Several kinds of chemistry crowd together at this site. Methionines, alanines and a tyrosine offer greasy surface, but acidic side chains sit all around them, and a lone lysine interrupts the negative charge. A binder has to cover the nonpolar part without burying charge unpaired, and to answer the acids without giving up that cover. The target is an adhesin from Enterobacteriaceae, possibly just one domain of it. The structures are modelled, and whether a change strengthened, weakened or preserved binding was likewise judged by computation, not measured.

Target sequence: MLKQITIAFVLMTTVVIPCTATRTETKPNENIIIGTLSPDAGNDLAHTTCMLSRSGKTDASNVEYMEGAHCPLGAKECDYYAVMNLNGVETRLKQIMSNEHTAAYSNGDITLNTQQMRIHPETADDEGSDYKFVMMIKMKGVETRVEMKGYCGA

Starting binder, a minibinder of 89 residues: MSEGRRNFLLFRLEQFRRQAAADEGTPDDYLDAIAAVRDYVEGRLSLDELERVIEGADMDDAPPRQRLRQEYFQRLAERLIREEARAAR

Co-folded model of the target and the binder:
């Protein structure tokens, strides 16, 4: 009757723990801090399609994410952009990929990947819906996950 | 109208207002139309009054660089009126 598994479990727990002890992404000066956006932040977007925040409250003082279209004159298609306040800088990221539920945005230095899920589908109007987004932001080798809620529509 | 949609519209309307106010030569009817949609969303204007303001607005003298933004505003206003009229039946 040997509790050798217990001893090995403790040793394996110790070995596994070192991987979780490396919380380097949480260094204060290397964190990704998401702020709010002014109405001017999306000033060059001709058409805003989504407006989100971590709390889901999107009145003028609480918006943390916008996305929308920029449609140059004479262009056959519009470019899409995401706008976020990252570390105090209102940052515009161009859409590089999208499908029905996901999109990727970048400016060459920062990458944003979004996954969207329609919420309250029974109360959606013809012009839009409430959404939950899961976002992965990569900046200067630091990666963070955030969830936001709000409205996307026309 | 959901709270999310209301906040979305109010934020978009403030964007349109700031852009229009920054431009030289913005038609008064455009500024009045933006204000009318805001007043409707905030419950200070009826749907019928909003429809009349939007139908009567004359924006043809707008600066060329403002025209695309006016087009998006007009689509937003027309979609709102159509949706609200449908919901009122």

In the starting model, the binder's helix 1 lay across the site and helix 4 supported it from the side. Binder Phe8 and Phe11 covered the target's Met51, while binder arginines paired with acids such as the target's Asp40 and Asp126.

### Mutant 1: G4F and L68A

Gly4, near the start of the binder's helix 1, only grazed the target's Asp130 and Tyr151. Leu68, on helix 4, rested against the target's Ala46.

This mutant is predicted to boost binding, so both changes were carried forward. Phe4 now lay against Gly56, Asp130, Lys149, Gly150 and Tyr151, while Ala68 had no steady contact. The pose shifted: binder Ser2 gained a hydrogen bond to Asp130, and Arg5 lost its salt bridge with Asp125. The likely reason is the nonpolar, aromatic surface that glycine lacks, though the pair was not separated.

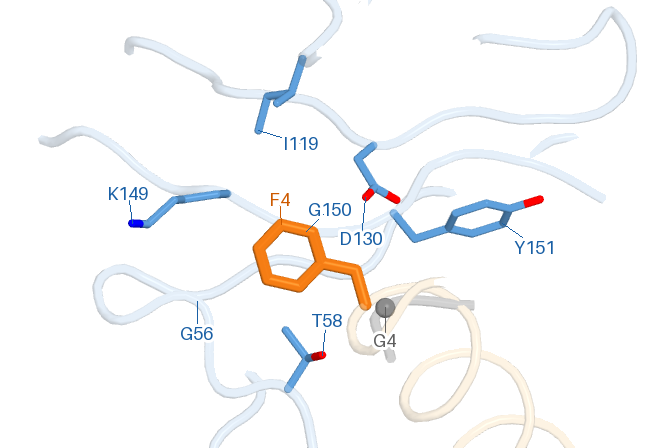
G4F, with the old side chain in gray, the new one in orange and target residues including Asp130, Lys149 and Tyr151 in blue. In every panel, a dashed line is a polar contact in that particular model; some don't hold up in repeat predictions, and the text doesn't count them.

### Mutant 2: F4I and R12Y

Phe4 had the contacts just described. Arg12, further along helix 1, hydrogen-bonded to the backbone of the target's Gly42 and Leu45.

Predicted binding was far weaker, and the current lead stayed in place. The model gave no trustworthy placement, so new contacts can't be read. Isoleucine has no aromatic ring and tyrosine no positive charge; either loss may have hurt.

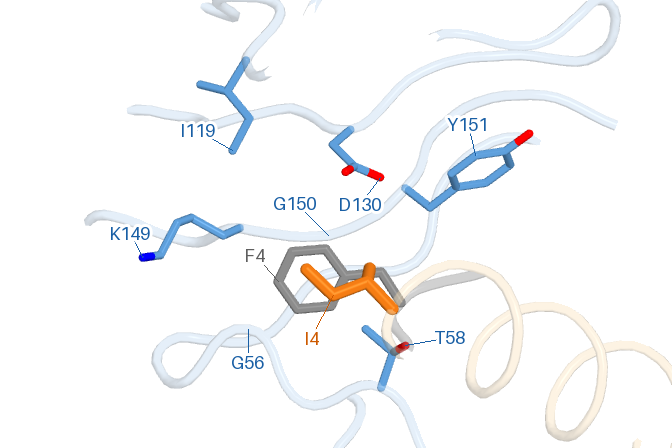
F4I near the target's Gly56, Asp130, Lys149 and Tyr151.

### Mutant 3: F11K and Q15R

Phe11, mid-helix 1, sat among the target's Pro39, Met51, Ala60, Val63 and Met66. One turn on, Gln15 hydrogen-bonded to the backbone of Pro39 and Ala41 and touched Asn43.

In silico, this mutant underperformed the current lead by a wide margin and was dropped. No dependable pose came back. A plausible cause is lysine's charge, which suits such nonpolar surroundings poorly, but Q15R may have contributed.

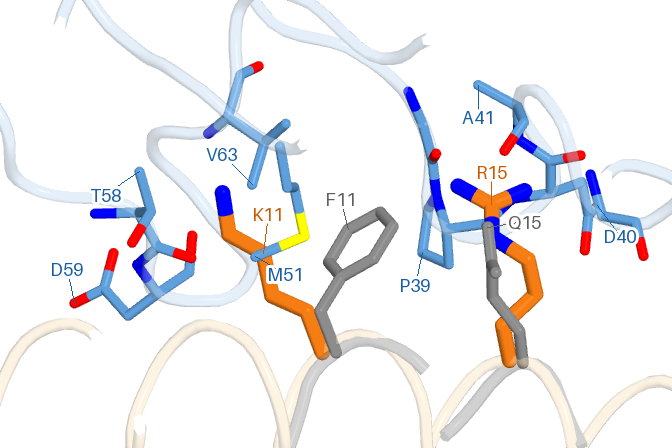
F11K and Q15R, laid onto the earlier design's pose, near the target's Pro39, Asn43, Met51 and Val63.

### Mutant 4: A21L and R79V

Ala21, on helix 1, had no steady contact with the target. Arg79, on helix 4, formed a salt bridge with the target's Glu127 and also touched Ala154.

The result outperformed the current lead in silico and replaced it, with both changes kept. Val79 still lay against Glu127, and Leu21 touched nothing steadily. Elsewhere, binder Arg75 took up a salt bridge with Glu127, Asn7 hydrogen-bonded to Thr58, and Tyr72 leaned on His47. Perhaps Arg75 covered the lost charge pairing; the share due to A21L is unknown.

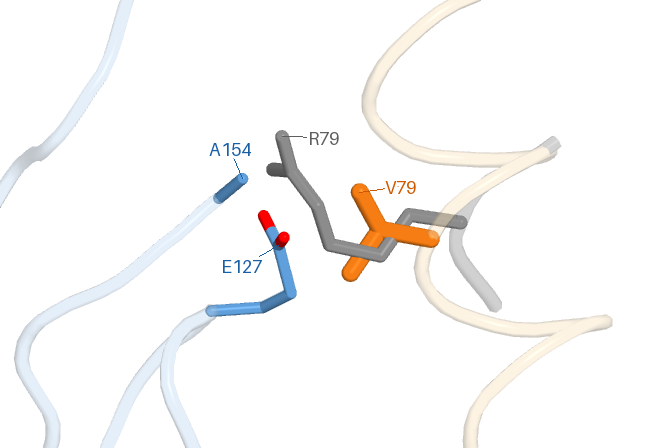
R79V beside the target's Glu127 and Ala154.

### Mutant 5: F4G and A88R

This mutant put glycine back at position 4, removing Phe4's contacts with Gly56, Asp130, Lys149, Gly150 and Tyr151. Ala88, near the end of helix 4, had no steady contact.

The pair is predicted to diminish binding severely, so the current lead held. Gly4 merely brushed the target's Thr58 and Tyr151, and Arg88 found no steady partner. Arg5 regained its salt bridge with Asp125, but the hydrogen bonds from Ser2 to Asp130 and Asn7 to Thr58 disappeared. Loss of the aromatic surface is the likelier cause, though A88R can't be excluded.

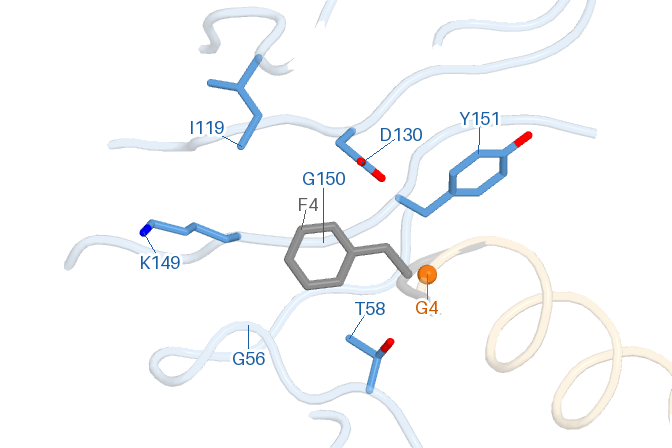
F4G near the target's Thr58, Asp130, Lys149 and Tyr151.

### Mutant 6: F8L and E83Y

Phe8, on helix 1, lay against the target's Thr49, Met51, Tyr151 and Ala154. Glu83, on helix 4, sat close to Asp125, an acid facing an acid.

Predicted binding was weaker, and neither change was kept. Leu8 touched Thr48 and Met51 but no longer Tyr151 or Ala154. Tyr83 met Asp125 and Glu127, while binder Leu76 lost Ala154. Leucine's smaller, non-aromatic side chain probably covered this patch less well; removing the like charge at position 83 did not make up the difference.

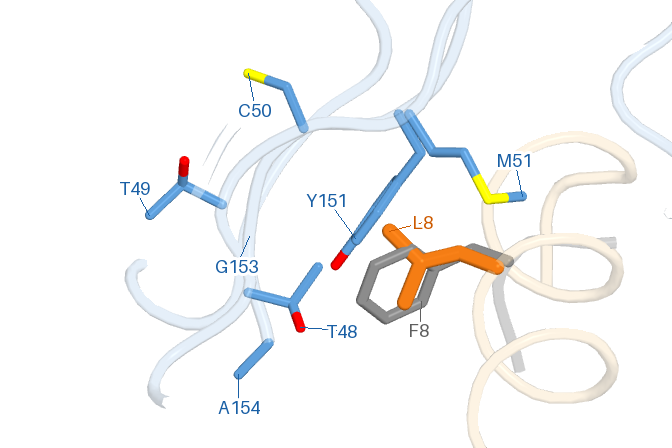
F8L near the target's Thr49, Met51, Tyr151 and Ala154.

### Mutant 7: F4L and F8W

Both changes fell on helix 1 aromatics: Phe4, spread over Gly56 to Tyr151, and Phe8, against Thr49, Met51, Tyr151 and Ala154.

Against the current lead, this one underperformed in silico and was set aside. Leu4 kept Gly56, Asp130 and Gly150 but lost Lys149 and Tyr151. Trp8 hydrogen-bonded to Thr49 and touched Met51, Tyr151, Gly153 and Ala154. Arg12 lost its hydrogen bond to the backbone of Gly42, and Asn7 lost its own to Thr58. Trp8 made ample contact, so the smaller leucine may be the weak point, but the two weren't tested apart.

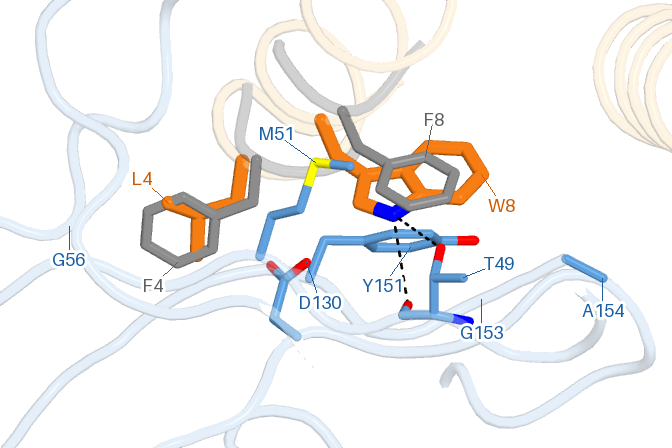
F4L and F8W near the target's Thr49, Met51, Asp130 and Tyr151.

### Mutant 8: F11V and D28P

Phe11 still filled the space between the target's Pro39, Met51, Ala60, Val63 and Met66. Asp28, on helix 2, had no steady contact.

Here predicted binding was stronger, and the mutant became the current lead with both changes aboard. Val11 touched only Met51 and Ala60, Pro28 touched nothing steadily, and Asn7's hydrogen bond to Thr58 was lost. The contacts don't explain the gain.

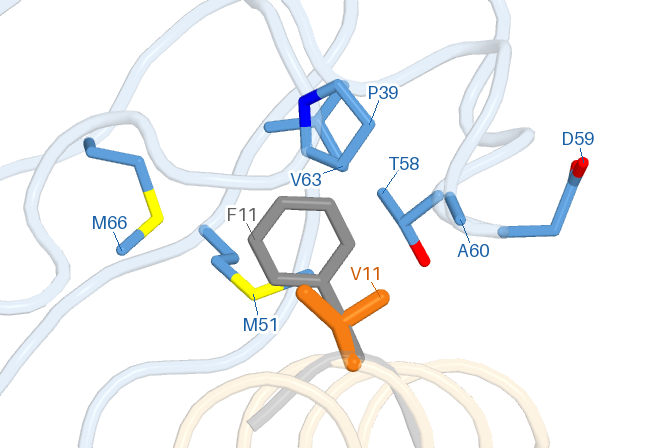
F11V near the target's Pro39, Met51, Ala60, Val63 and Met66.

### Mutant 9: F4L and R18Y

Phe4 kept its broad contact from Gly56 to Tyr151. Arg18, on helix 1, held a salt bridge with the target's Asp40.

The pair is predicted to diminish binding by a large measure, so it went no further. Leu4 touched only Asp130 and Gly150, and Tyr18 found no steady contact. Val11 reached Asp59 and Arg12 reached Met51, but Asn7 let go of Asp59. Tyrosine carries no positive charge to pair with Asp40, which may explain part of the drop.

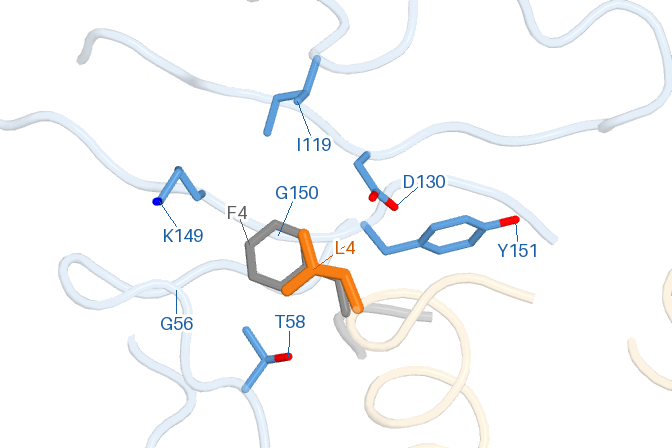
F4L near the target's Gly56, Asp130, Lys149 and Tyr151.

### Mutant 10: F4L and V11F

Phe4 was again replaced, this time alongside Val11, which touched the target's Met51 and Ala60.

Predicted binding fell far below that of the current lead, which remained. Leu4 met Asp130, Lys149 and Gly150. Phe11 regained Pro39 and Val63 while keeping Met51 and Ala60, yet Arg12's hydrogen bond to the backbone of Gly42 and Arg86's salt bridge with Asp125 were lost. Extra nonpolar contact at position 11 evidently did not offset the other losses.

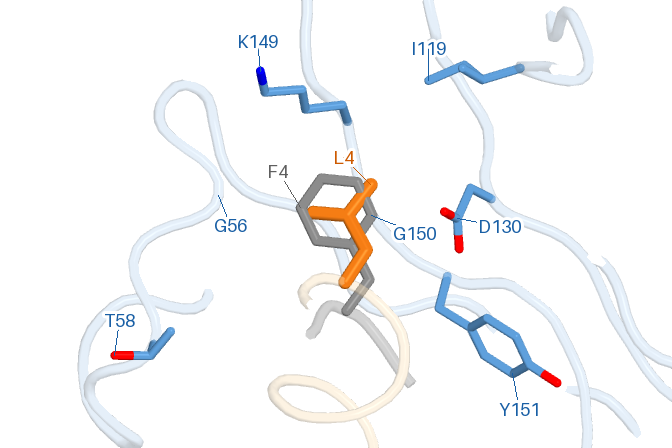
F4L near the target's Gly56, Asp130, Gly150 and Tyr151.

### Mutant 11: R5I and R18E

Arg5, on helix 1, hydrogen-bonded to the target's Tyr151 and lay against it. Arg18 was paired with Asp40.

This mutant underperformed heavily in silico and was rejected. Its pose was too uncertain to read. Glu18 would bring negative charge towards Asp40, and Ile5 has no polar group for Tyr151; both probably count against it.

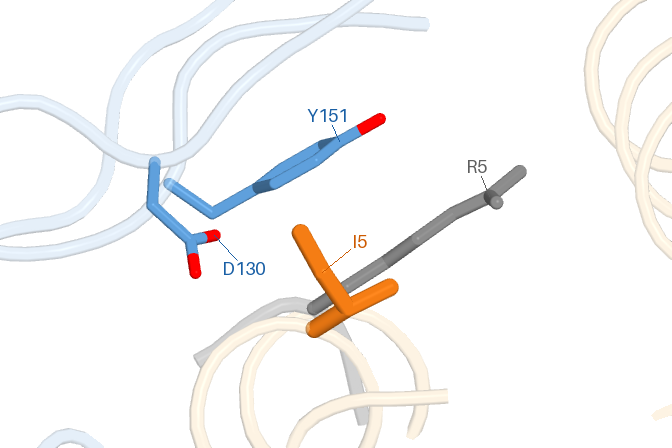
R5I, laid onto the earlier design's pose, near the target's Asp130 and Tyr151.

### Mutant 12: F4I and R12M

Phe4 was in its usual place. Arg12 hydrogen-bonded to the backbone of Gly42 and Leu45 and also touched Met66.

Much weaker binding was predicted, and the current lead was unchanged. Again there was no reliable placement to interpret. Methionine suits Met66 as a nonpolar neighbor but lacks arginine's charge and hydrogen-bonding group, so that loss, the lost ring at position 4, or both may be responsible.

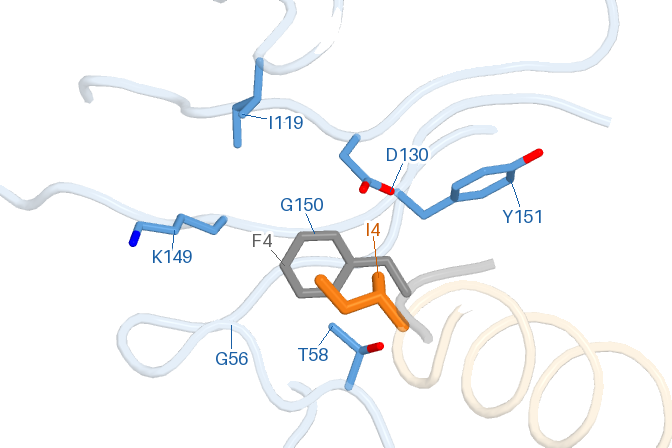
F4I near the target's Gly56, Ile119, Asp130 and Tyr151.

### Mutant 13: Q15S and R75K

Gln15 hydrogen-bonded to the backbone of Pro39 and Ala41 and touched Asn43. Arg75, on helix 4, formed a salt bridge with Glu127.

The combination is predicted to weaken binding, and it was not adopted. Ser15 hydrogen-bonded to Asn43 instead, and Lys75 hardly met Ala154. Arg12 also lost both of its backbone hydrogen bonds. Serine is shorter than glutamine, which may be why the Pro39 and Ala41 contacts went.

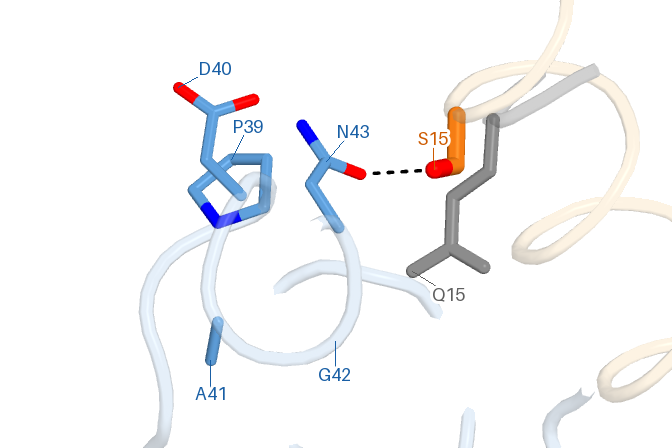
Q15S near the target's Pro39, Ala41, Gly42 and Asn43.

### Mutant 14: R5I and V11W

Arg5 was engaged with Tyr151, and Val11 with Met51 and Ala60.

Predicted binding was far weaker, leaving the current lead in place. No pose could be trusted. Ile5 lacks arginine's charge, and tryptophan is much bulkier than valine; the data can't apportion the blame.

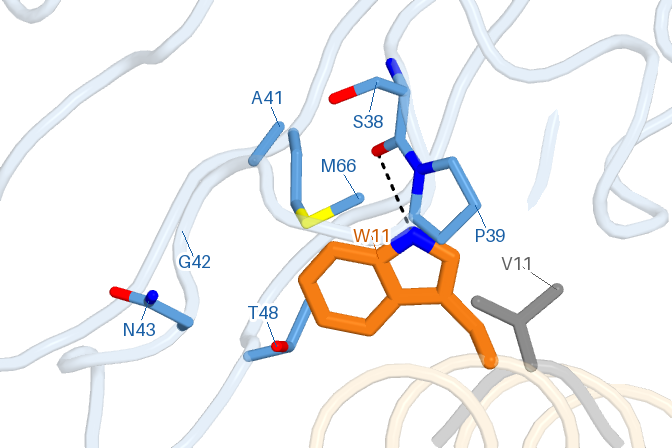
V11W near the target's Pro39, Asn43, Thr48 and Met66.

### Mutant 15: N7F and R18D

Asn7, on helix 1, rested against the target's Thr58 and Asp59. Arg18 held Asp40.

In silico the mutant trailed the current lead badly and was discarded, without a dependable pose. Asp18 would set like charges near each other at Asp40, a likely problem, while Phe7 swapped a polar side chain for a nonpolar one beside Asp59.

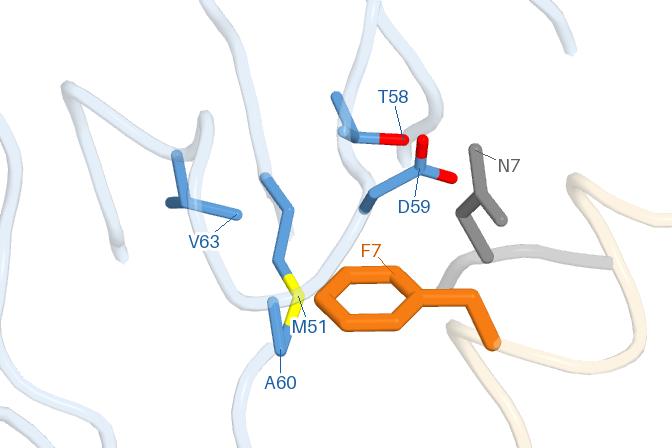
N7F near the target's Met51, Thr58, Asp59 and Ala60.

### Mutant 16: R5K and R82E

Arg5 hydrogen-bonded to Tyr151 and lay against it. Arg82, on helix 4, formed a salt bridge with Glu127.

Predicted binding was essentially unchanged, so the current lead was retained. Lys5 still lay against Tyr151 but without the hydrogen bond, and Glu82 had no steady contact. Lysine keeps the positive charge at position 5, which may be why the swap was tolerated.

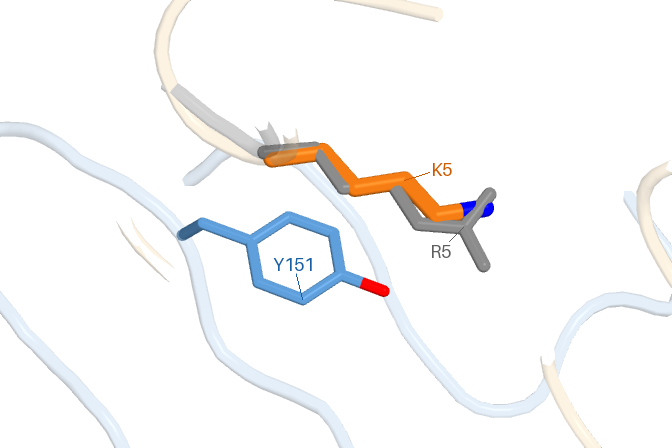
R5K beside the target's Tyr151.

### The best design and what this target wants

The best design overall was mutant 8, carrying G4F, L68A, A21L, R79V, F11V and D28P. Its predicted binding is far stronger than the starting binder's.

Final sequence: MSEFRRNFLLVRLEQFRRQALADEGTPPDYLDAIAAVRDYVEGRLSLDELERVIEGADMDDAPPRQRARQEYFQRLAEVLIREEARAAR

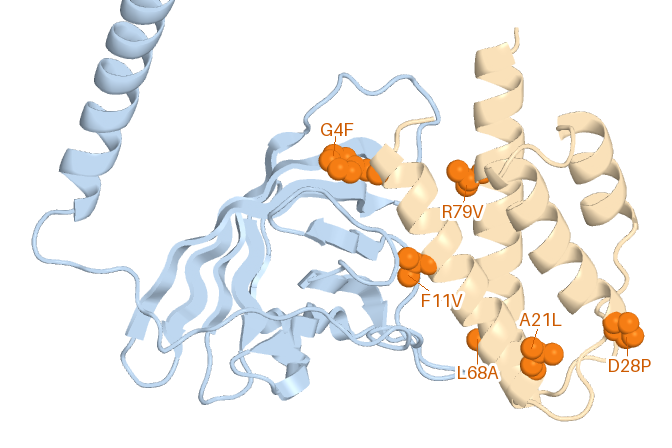
The whole final complex, with the target in pale blue, the binder in pale orange and the side chains that differ from the start as orange spheres.

The predictions favor a helix 1 that brings aromatic surface to Tyr151 and positive charge to the acids. At position 4 they favor phenylalanine: glycine, isoleucine and leucine all fared worse, though always with a second change. Phenylalanine also looks best at position 8, where leucine and tryptophan each came out behind in pairs.

Position 11 is less settled. Valine arrived with a gain, but alongside D28P; lysine, tryptophan and a return to phenylalanine all sat in much weaker mutants.

Arginine is favored at position 12, for the backbone of Gly42 and Leu45, and at position 18, for Asp40. Acids at 18 look especially unwise. Position 5 seems to want a positive charge, with lysine about as good as arginine and isoleucine poor. Asparagine at 7 and glutamine at 15 are the safer choices, since their replacements fell in weaker pairs.

On helix 4, a positive charge facing Glu127 looks useful, but not every arginine there is needed: valine at 79 came with a gain, and glutamate at 82 cost nothing noticeable alongside R5K. Because every mutant carried two changes, these remain leanings to test one at a time.